Q: How does an antibody grip a surface made largely of β-strands, where small polar side chains and backbone groups need partners once water is displaced? The target is the fibronectin type-III domain of Cellulomonas fimi exoglucanase A.

Target sequence: VPTGLTAGTTTATSVPLSWTASTDNVAVTGYDVYRGTTLVGTTAATSYTVTGLTPATAYSFTVRAKDAAGNVSAASAAAAATTQSG

Starting antibody Fv: VH: QVQLVQSGAEVKKPGASVKVSCKAFGYTFLLGAIHWVRQAPGQGLEWVGWIFSYTGVTNYAQKFQGRVTMTRDTSISTAYMELSRLRSDDTAVYYCAREGETNDGLAIWGQGTMVTVSS VL: DIQMTQSPSSVSASVGDRVTIACRASESVLGLLNWYQQRPGKAPQLLIYAASNLESGVPSRFSGSGSGTDFTLTINSLQPEDFATYYCQQSLTLLLTFGGGTKLEIK

Predicted starting complex, target first:
């Protein structure tokens, strides 16, 4: 399970996210990033910037670790962020 | 055109099970979860749970733990909700729904499936 | 679970009136609160997401406000099609919860 999910400084249309790698899973190959219950990105890194968002809008994000076989971890704790006004 | 189409009405006896289907059209089924929400006659909306289409991961409301099973078949873009050990207070319209592309609101709803539980 | 309480449970109003419906969460949901309209016999429709953003196609007479635990939906200049039941719903957590609904009836 990824930990320490945080949102950085937002823009009107983006939220940069970062988290701590899942250290107990030797087979982790990447991370799936969710806005609410929608998959919005996948990355091998421990950060991801979500784009295409609506200005002045609150969002909730979670991250799941995955392995090469496609097995996924439990969701991280949610990180909320509000985009800036346009 | 984004659309969720549900299976037809069901009449069941107490103790039986029901399985409702929800077929997605016009969007990428794998990117999101299908939520199930029910409404007893004259009552409010009650969230039952969701299933994430890509992985099959589920999340159920506590009230339904142990009686509900959500599944999906990605080859036909269809989600299912099965409710077991039915009782009369399970009589409701069951909706499937999902988030739209730009926000966390449930923007897309199926037409609803009436499930009637009576002896 | 985060409990959502709506008030009033019902309201009678006339075409042209301004109506305000309240929703309170048992703990902060920040700005992650959605509003739905349900006309009799129909599926719910999303009206407002993230407290104050109108969903596409929703008339500007609808507005939402609030943050944290206290939220309101306001309908200015009621139209006949607005007589429906309205629900709030929090989306902060992966365990979604709805308010009990507010039925808006014609006087």
């Amino acid at each position: 399970v990824p930990t320490g999910l945080t949102a950085g400084t937002t823009t009107a249309t983006s939220v940069p996210l970062s988290w701590t790698a899942s250290t107990d899973n030797v087979a982790v190959t990447g991370y799936d990033v969710y806005r609410g219950t929608t998959l919005v990105g996948t990355t091998a890194a421990t950060s991801y910037t979500v784009t295409g968002l609506t200005p002045a809008t609150a969002y909730s994000f979670t991250v799941r670790a995955k392995d090469a076989a496609g097995n996924v971890s439990a969701a991280s704790a949610a990180a909320a962020a509000t985009t800036q006004s346009g | 055109q984004v659309q969720l189409v549900q299976s037809g009405a069901e009449v069941k006896k107490p103790g039986a099970s029901v399985k409702v289907s929800c077929k997605a059209f016009g969007y990428t089924f794998l990117l999101g979860a299908i939520h199930w929400v029910r409404q007893a006659p004259g009552q409010g909306l009650e969230w039952v749970g969701w299933i994430f289409s890509y992985t099959g991961v589920t999340n159920y409301a506590q009230k339904f733990q142990g009686r509900v099973t959500m599944t999906r078949d990605t080859s036909i873009s269809t989600a299912y909700m099965e409710l077991s050990r039915l009782r009369s207070d399970d009589t409701a319209v069951y909706y499937c729904a999902r988030e739209g592309e730009t926000n966390d609101g449930l923007a897309i709803w199926g037409q609803g499936t009436m499930v009637t539980v009576s002896s | 679970d985060i409990q959502m309480t709506q008030s009033p449970s019902s309201v009678s109003a006339s075409v042209g009136d301004r109506v305000t419906i309240a929703c309170r969460a048992s703990e902060s949901v920040l700005g992650l609160l959605n509003w739905y309209q349900q006309r009799p016999g129909k599926a719910p429709q999303l009206l407002i997401y993230a407290a104050s953003n109108l969903e596409s196609g929703v008339p500007s007479r609808f507005s939402g406000s609030g943050s944290g635990t206290d939220f309101t939906l306001t309908i200015n200049s009621l139209q006949p099609e607005d007589f429906a039941t309205y629900y709030c719903q929090q989306s902060l957590t992966l365990l979604l919860t709805f308010g009990g609904g507010t039925k808006l009836e014609i006087k």

A: In general, it has to combine close fit with hydrogen bonds that replace those to water. All structures and binding changes here are computed predictions, not laboratory measurements. Numbering is sequential along each chain, and each candidate is made from and compared with the template, the best design so far.

Q: What comes of phenylalanine in place of heavy-chain Gly32, with alanine in place of light-chain Gly31?

A: The heavy-chain glycine grazes target Thr37 and Thr38, and the light-chain one target Ala58. Predicted affinity is higher, and this becomes the template. Phe32 packs against Thr38, while Ala31 remains peripheral. The ring is the likelier contributor, but neither substitution is tested alone.

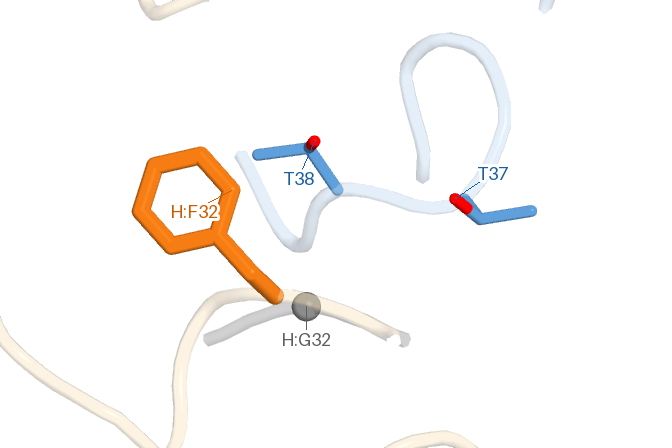
Phenylalanine (orange) in place of heavy-chain Gly32 (gray), with target Thr37 and Thr38 (blue). Dashes in these pictures mark polar contacts in a single prediction; the text counts only contacts that most of the models share.

Q: And tyrosine in place of light-chain Leu32, with arginine in place of light-chain Tyr49?

A: Leu32 lies against target Ala58, Tyr59 and Ser60, and Tyr49 against target Thr57. The candidate is far less likely to bind, by the model. It cannot be placed reliably, so crowding by the ring or an unpartnered charge are only guesses.

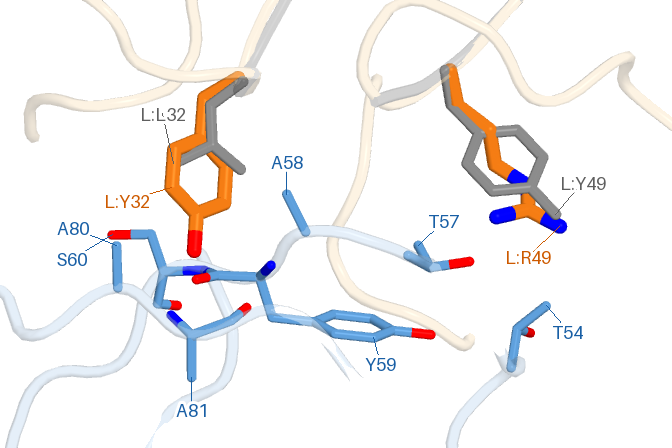
Tyrosine and arginine in place of light-chain Leu32 and Tyr49, overlaid on the earlier pose near target Thr57 to Ser60.

Q: What about valine in place of light-chain Leu32, with isoleucine in place of light-chain Leu94?

A: Leu32 covers target Ala58 to Ser60, while Leu94 skims target Gly36, Thr37, Thr62, Arg64 and Ala75. The modelled interaction gets weaker. Val32 reaches only Ser60, Ile94 stays marginal, and heavy-chain Asp104 stops packing against target Arg35. Valine may be too short, though isoleucine could share the blame.

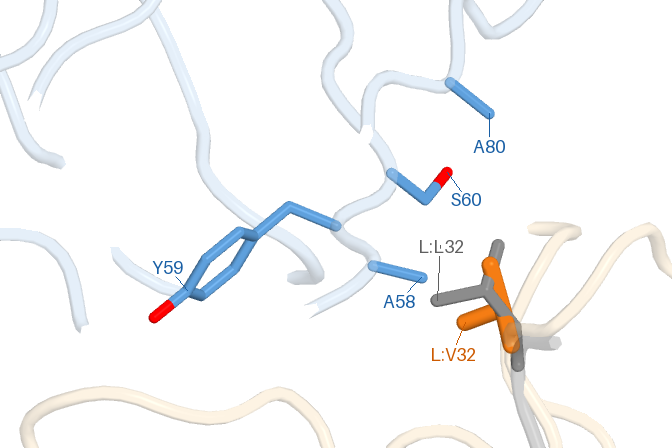
Valine in place of light-chain Leu32, with target Ala58, Tyr59 and Ser60.

Q: Arginine in place of heavy-chain Glu99?

A: This CDR-H3 glutamate forms a salt bridge with target Arg35, rests against Gly36 and Thr37, and hydrogen-bonds to Thr37 and Thr38. Predicted affinity is far lower, and no dependable complex emerges. Arginine probably fails to replace those hydrogen-bond acceptors, while bringing positive charge toward Arg35.

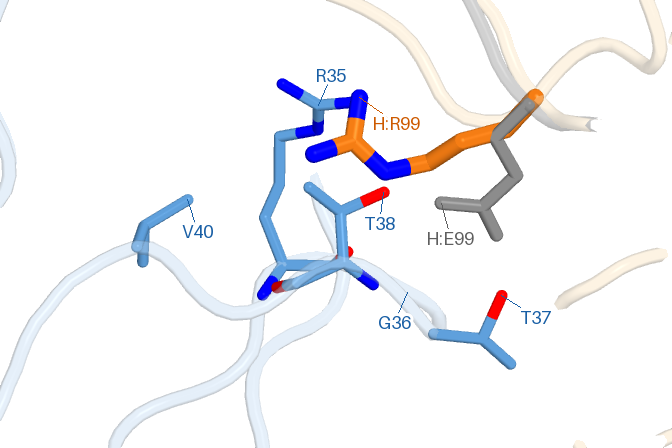
Arginine in place of heavy-chain Glu99, overlaid on the earlier pose near target Arg35 to Thr38.

Q: Next door, glutamate in place of heavy-chain Gly100?

A: The glycine's backbone hydrogen-bonds to target Arg35. The prediction is about level, so the template stays. Glu100 hardly meets Arg35, which also loses its salt bridge to heavy-chain Glu99, its bond to Asn103 and its packing with Asp104. The contacts don't explain why this costs so little.

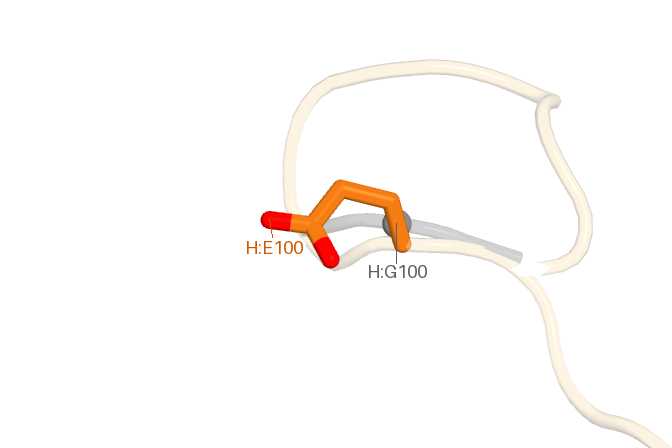
Glutamate in place of heavy-chain Gly100, with no target residue close enough to draw.

Q: How does leucine fare in place of heavy-chain Ala33?

A: That CDR-H1 alanine sits against target Thr37. The candidate comes out far behind in the prediction. There is no trustworthy structure to inspect, but a space that suits a methyl group plausibly cannot take leucine.

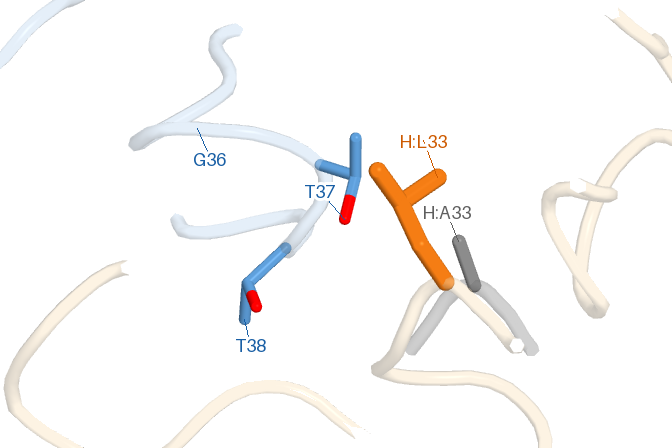
Leucine in place of heavy-chain Ala33, overlaid on the earlier pose near target Gly36 to Thr38.

Q: Methionine in place of heavy-chain Thr102?

A: Thr102 hydrogen-bonds to target Tyr59 through its own backbone. Predicted affinity is essentially unchanged, and threonine stays. Methionine makes the same bond, which presumably depends little on the side chain.

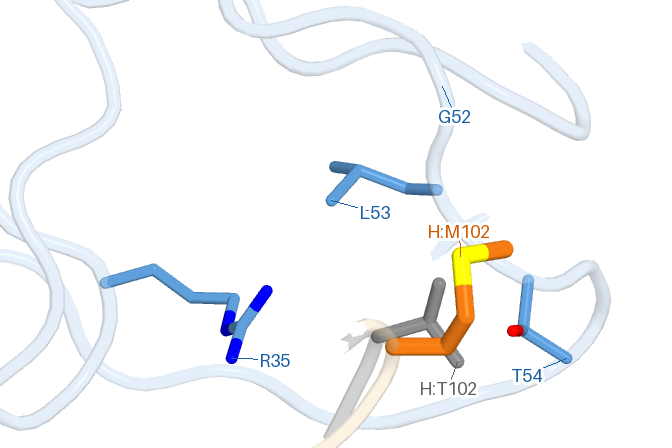
Methionine in place of heavy-chain Thr102, with target Arg35 and Gly52 to Thr54.

Q: Asparagine in place of light-chain Ser91?

A: This CDR-L3 serine only brushes target Ser60. The modelled interaction gets stronger, and Asn91 joins the template. It too only brushes Ser60, so direct contacts don't account for the gain.

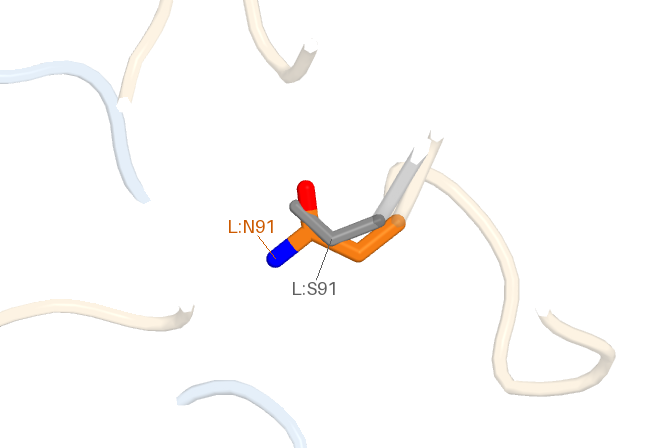
Asparagine in place of light-chain Ser91, with no target residue near enough to show.

Q: What about leucine in place of heavy-chain Phe52?

A: The ring, in CDR-H2, leans on target Tyr34 and Leu39. This candidate is far more likely to bind, by the model, and becomes the template. Leu52 fits against target Tyr34, Thr37 and Arg64, and heavy-chain Tyr54 now meets target Asp32 and Leu39. A smaller, more flexible hydrophobic side chain may let the loop settle, bringing its neighbour into play.

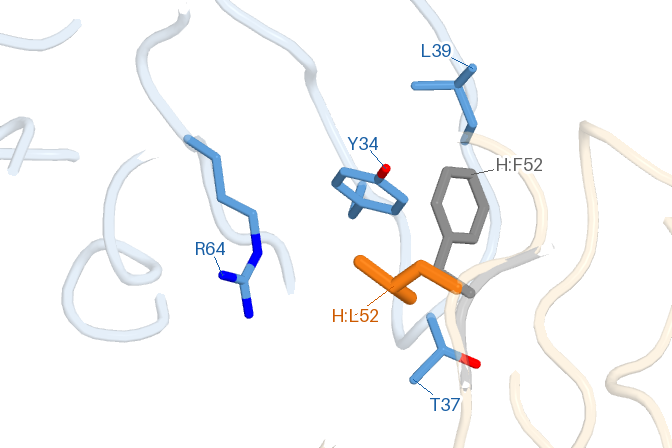
Leucine in place of heavy-chain Phe52, with target Tyr34, Thr37, Leu39 and Arg64.

Q: And histidine in place of heavy-chain Ala33, with methionine in place of heavy-chain Asp104?

A: Ala33 touches target Thr37. Asp104 packs and pairs its charge with target Arg35, and hydrogen-bonds to the backbone of target Ser60. Predicted affinity is far lower. Yet His33 adds hydrogen bonds to Thr37 and contact with target Tyr34, and Met104 lies along target Arg35, Gly36, Tyr59 and Ser60. The aspartate's polar bonds vanish, and heavy-chain Leu52, Tyr54 and Glu99 each lose some contact. Bulk at position 33 may displace these neighbours, but the substitutions cannot be separated.

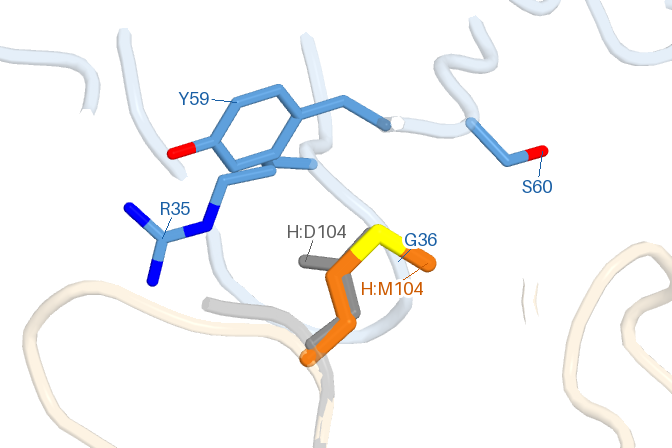
Methionine in place of heavy-chain Asp104, with target Arg35, Gly36, Tyr59 and Ser60.

Q: Aspartate in place of heavy-chain Glu101?

A: Its backbone bonds to target Arg35. The modelled interaction holds about steady, leaving the template as it is. Asp101 keeps that bond, probably because side-chain length matters little to it. Heavy-chain Glu99 regains its Arg35 salt bridge, absent from the current template, without evident benefit.

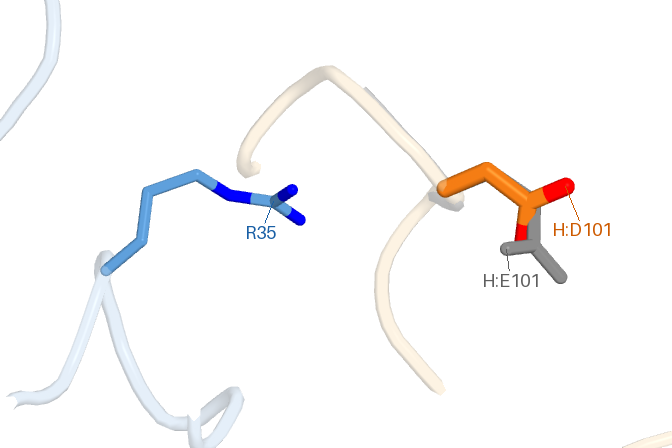
Aspartate in place of heavy-chain Glu101, with target Arg35.

Q: What does glutamine do in place of heavy-chain Asp104?

A: The aspartate has its salt bridge to target Arg35 and its bond to the Ser60 backbone. The candidate roughly ties in the prediction and is not kept. Glutamine still lies against Arg35 and bonds to both backbone and side chain of Ser60, though heavy-chain Asn103 and light-chain Ala50 lose contacts. The charge seems dispensable when hydrogen bonding compensates.

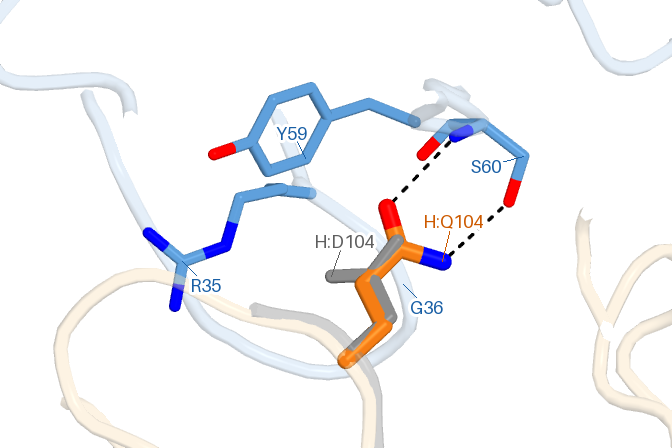
Glutamine in place of heavy-chain Asp104, with target Arg35, Gly36, Tyr59 and Ser60.

Q: Histidine in place of heavy-chain Asp104, with valine in place of light-chain Ala31?

A: Asp104 links target Arg35 and Ser60, while Ala31 scarcely reaches target Ala58. This one comes out behind in the prediction. His104 keeps the Ser60 backbone bond without the salt bridge, and Val31 remains marginal. Heavy-chain Thr102 and Asn103 lose backbone bonds to target Thr54 and Arg35, and light-chain Leu32 slips off Ser60. Either larger residue might be nudging the loops.

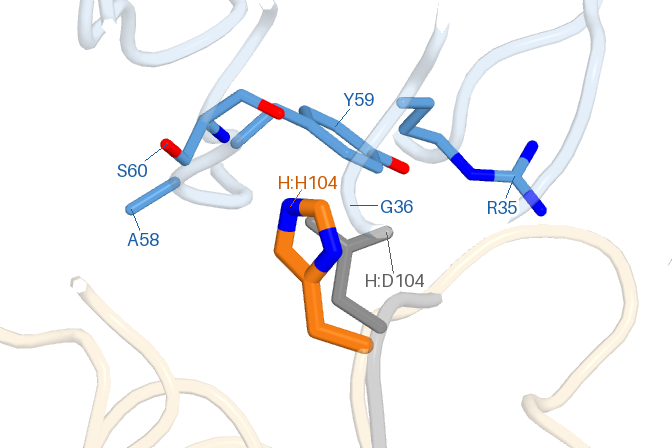
Histidine in place of heavy-chain Asp104, with target Arg35, Tyr59 and Ser60.

Q: Tyrosine in place of heavy-chain Asn103?

A: Asn103 offers its backbone to target Arg35. Predicted affinity is about the same, so asparagine remains. Tyrosine preserves that hydrogen bond, and the salt bridge from heavy-chain Glu99 reappears. Here too the backbone seems to do the work.

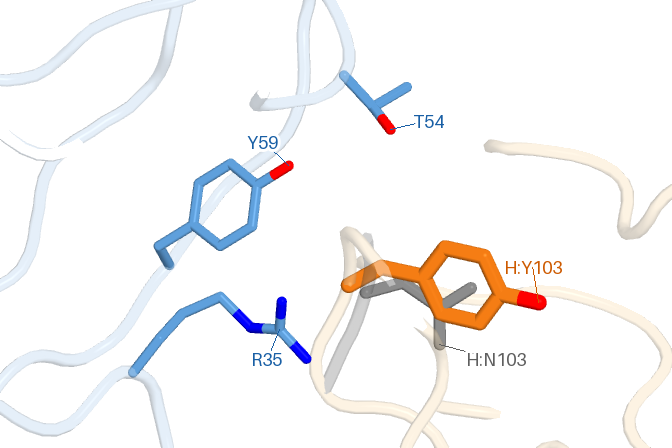
Tyrosine in place of heavy-chain Asn103, with target Arg35, Thr54 and Tyr59.

Q: Histidine in place of heavy-chain Leu31?

A: Leu31 nestles against target Leu39, and their backbones hydrogen-bond. By the model, the candidate is about as likely to bind, and the template stands. Histidine retains the bond but loses the packing, suggesting that the packing contributes little.

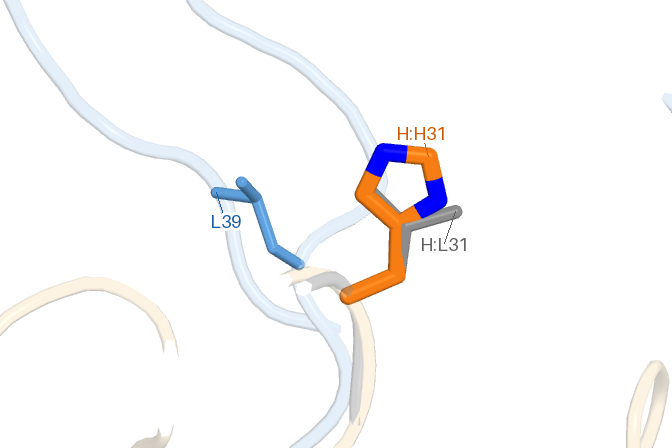
Histidine in place of heavy-chain Leu31, with target Leu39.

Q: And asparagine in place of heavy-chain Ala33?

A: The alanine's contact is still target Thr37. The modelled interaction gets much weaker. Asn33 hydrogen-bonds to Thr37, but heavy-chain Leu31 leaves target Leu39, and heavy-chain Phe32 leaves target Thr38. As with leucine and histidine here, excess size is the likely trouble: new bonds need not repay a disturbed loop.

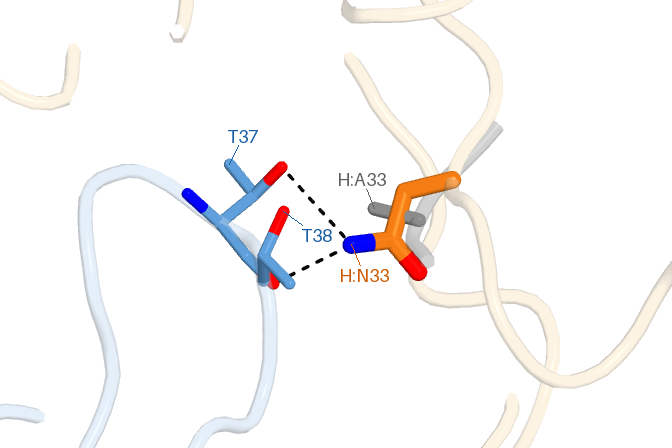
Asparagine in place of heavy-chain Ala33, with target Thr37 and Thr38.

Q: Which design leads overall?

A: It has phenylalanine in place of heavy-chain Gly32, leucine in place of heavy-chain Phe52, alanine in place of light-chain Gly31 and asparagine in place of light-chain Ser91. Its predicted affinity is far higher than the starting design's, and its interface is modelled with confidence.

Its sequence: VH: QVQLVQSGAEVKKPGASVKVSCKAFGYTFLLFAIHWVRQAPGQGLEWVGWILSYTGVTNYAQKFQGRVTMTRDTSISTAYMELSRLRSDDTAVYYCAREGETNDGLAIWGQGTMVTVSS VL: DIQMTQSPSSVSASVGDRVTIACRASESVLALLNWYQQRPGKAPQLLIYAASNLESGVPSRFSGSGSGTDFTLTINSLQPEDFATYYCQQNLTLLLTFGGGTKLEIK

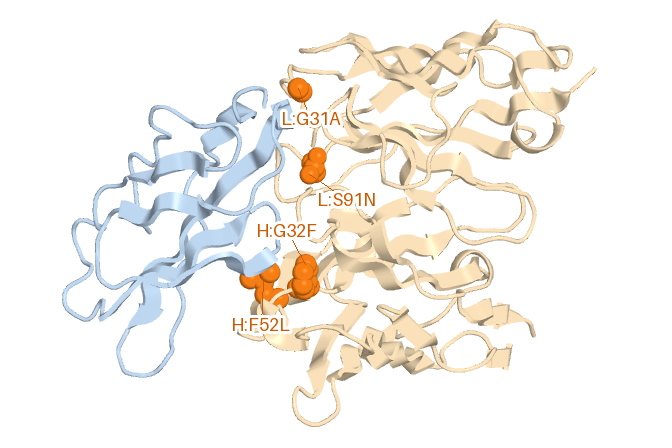
The whole final complex, with the target pale blue, the binder pale orange and side chains that differ from the start as orange spheres.

Q: So what does this target want from a binder?

A: The predictions favor a close fit around target Arg35 to Leu39. On the heavy chain, that means a small alanine at 33, glutamate at 99 to accept hydrogen bonds from target Thr37 and Thr38, and leucine at 52, with Tyr54 packing alongside. Heavy-chain His35 and Trp50 also meet Thr37, but are never varied. Heavy-chain Phe32 is favored together with light-chain Ala31.

Heavy-chain positions 100 to 103 make mostly backbone contacts and tolerate the substitutions tried, while 104 suits aspartate or glutamine, reaching target Arg35 and Ser60. On the light chain, the predictions favor keeping Leu32 and Tyr49 along target Thr57 to Ser60, on evidence from paired substitutions, and Asn91 for unclear reasons. They argue against bulk at heavy-chain 33, arginine at heavy-chain 99, and new contacts that pull neighbouring residues off the target.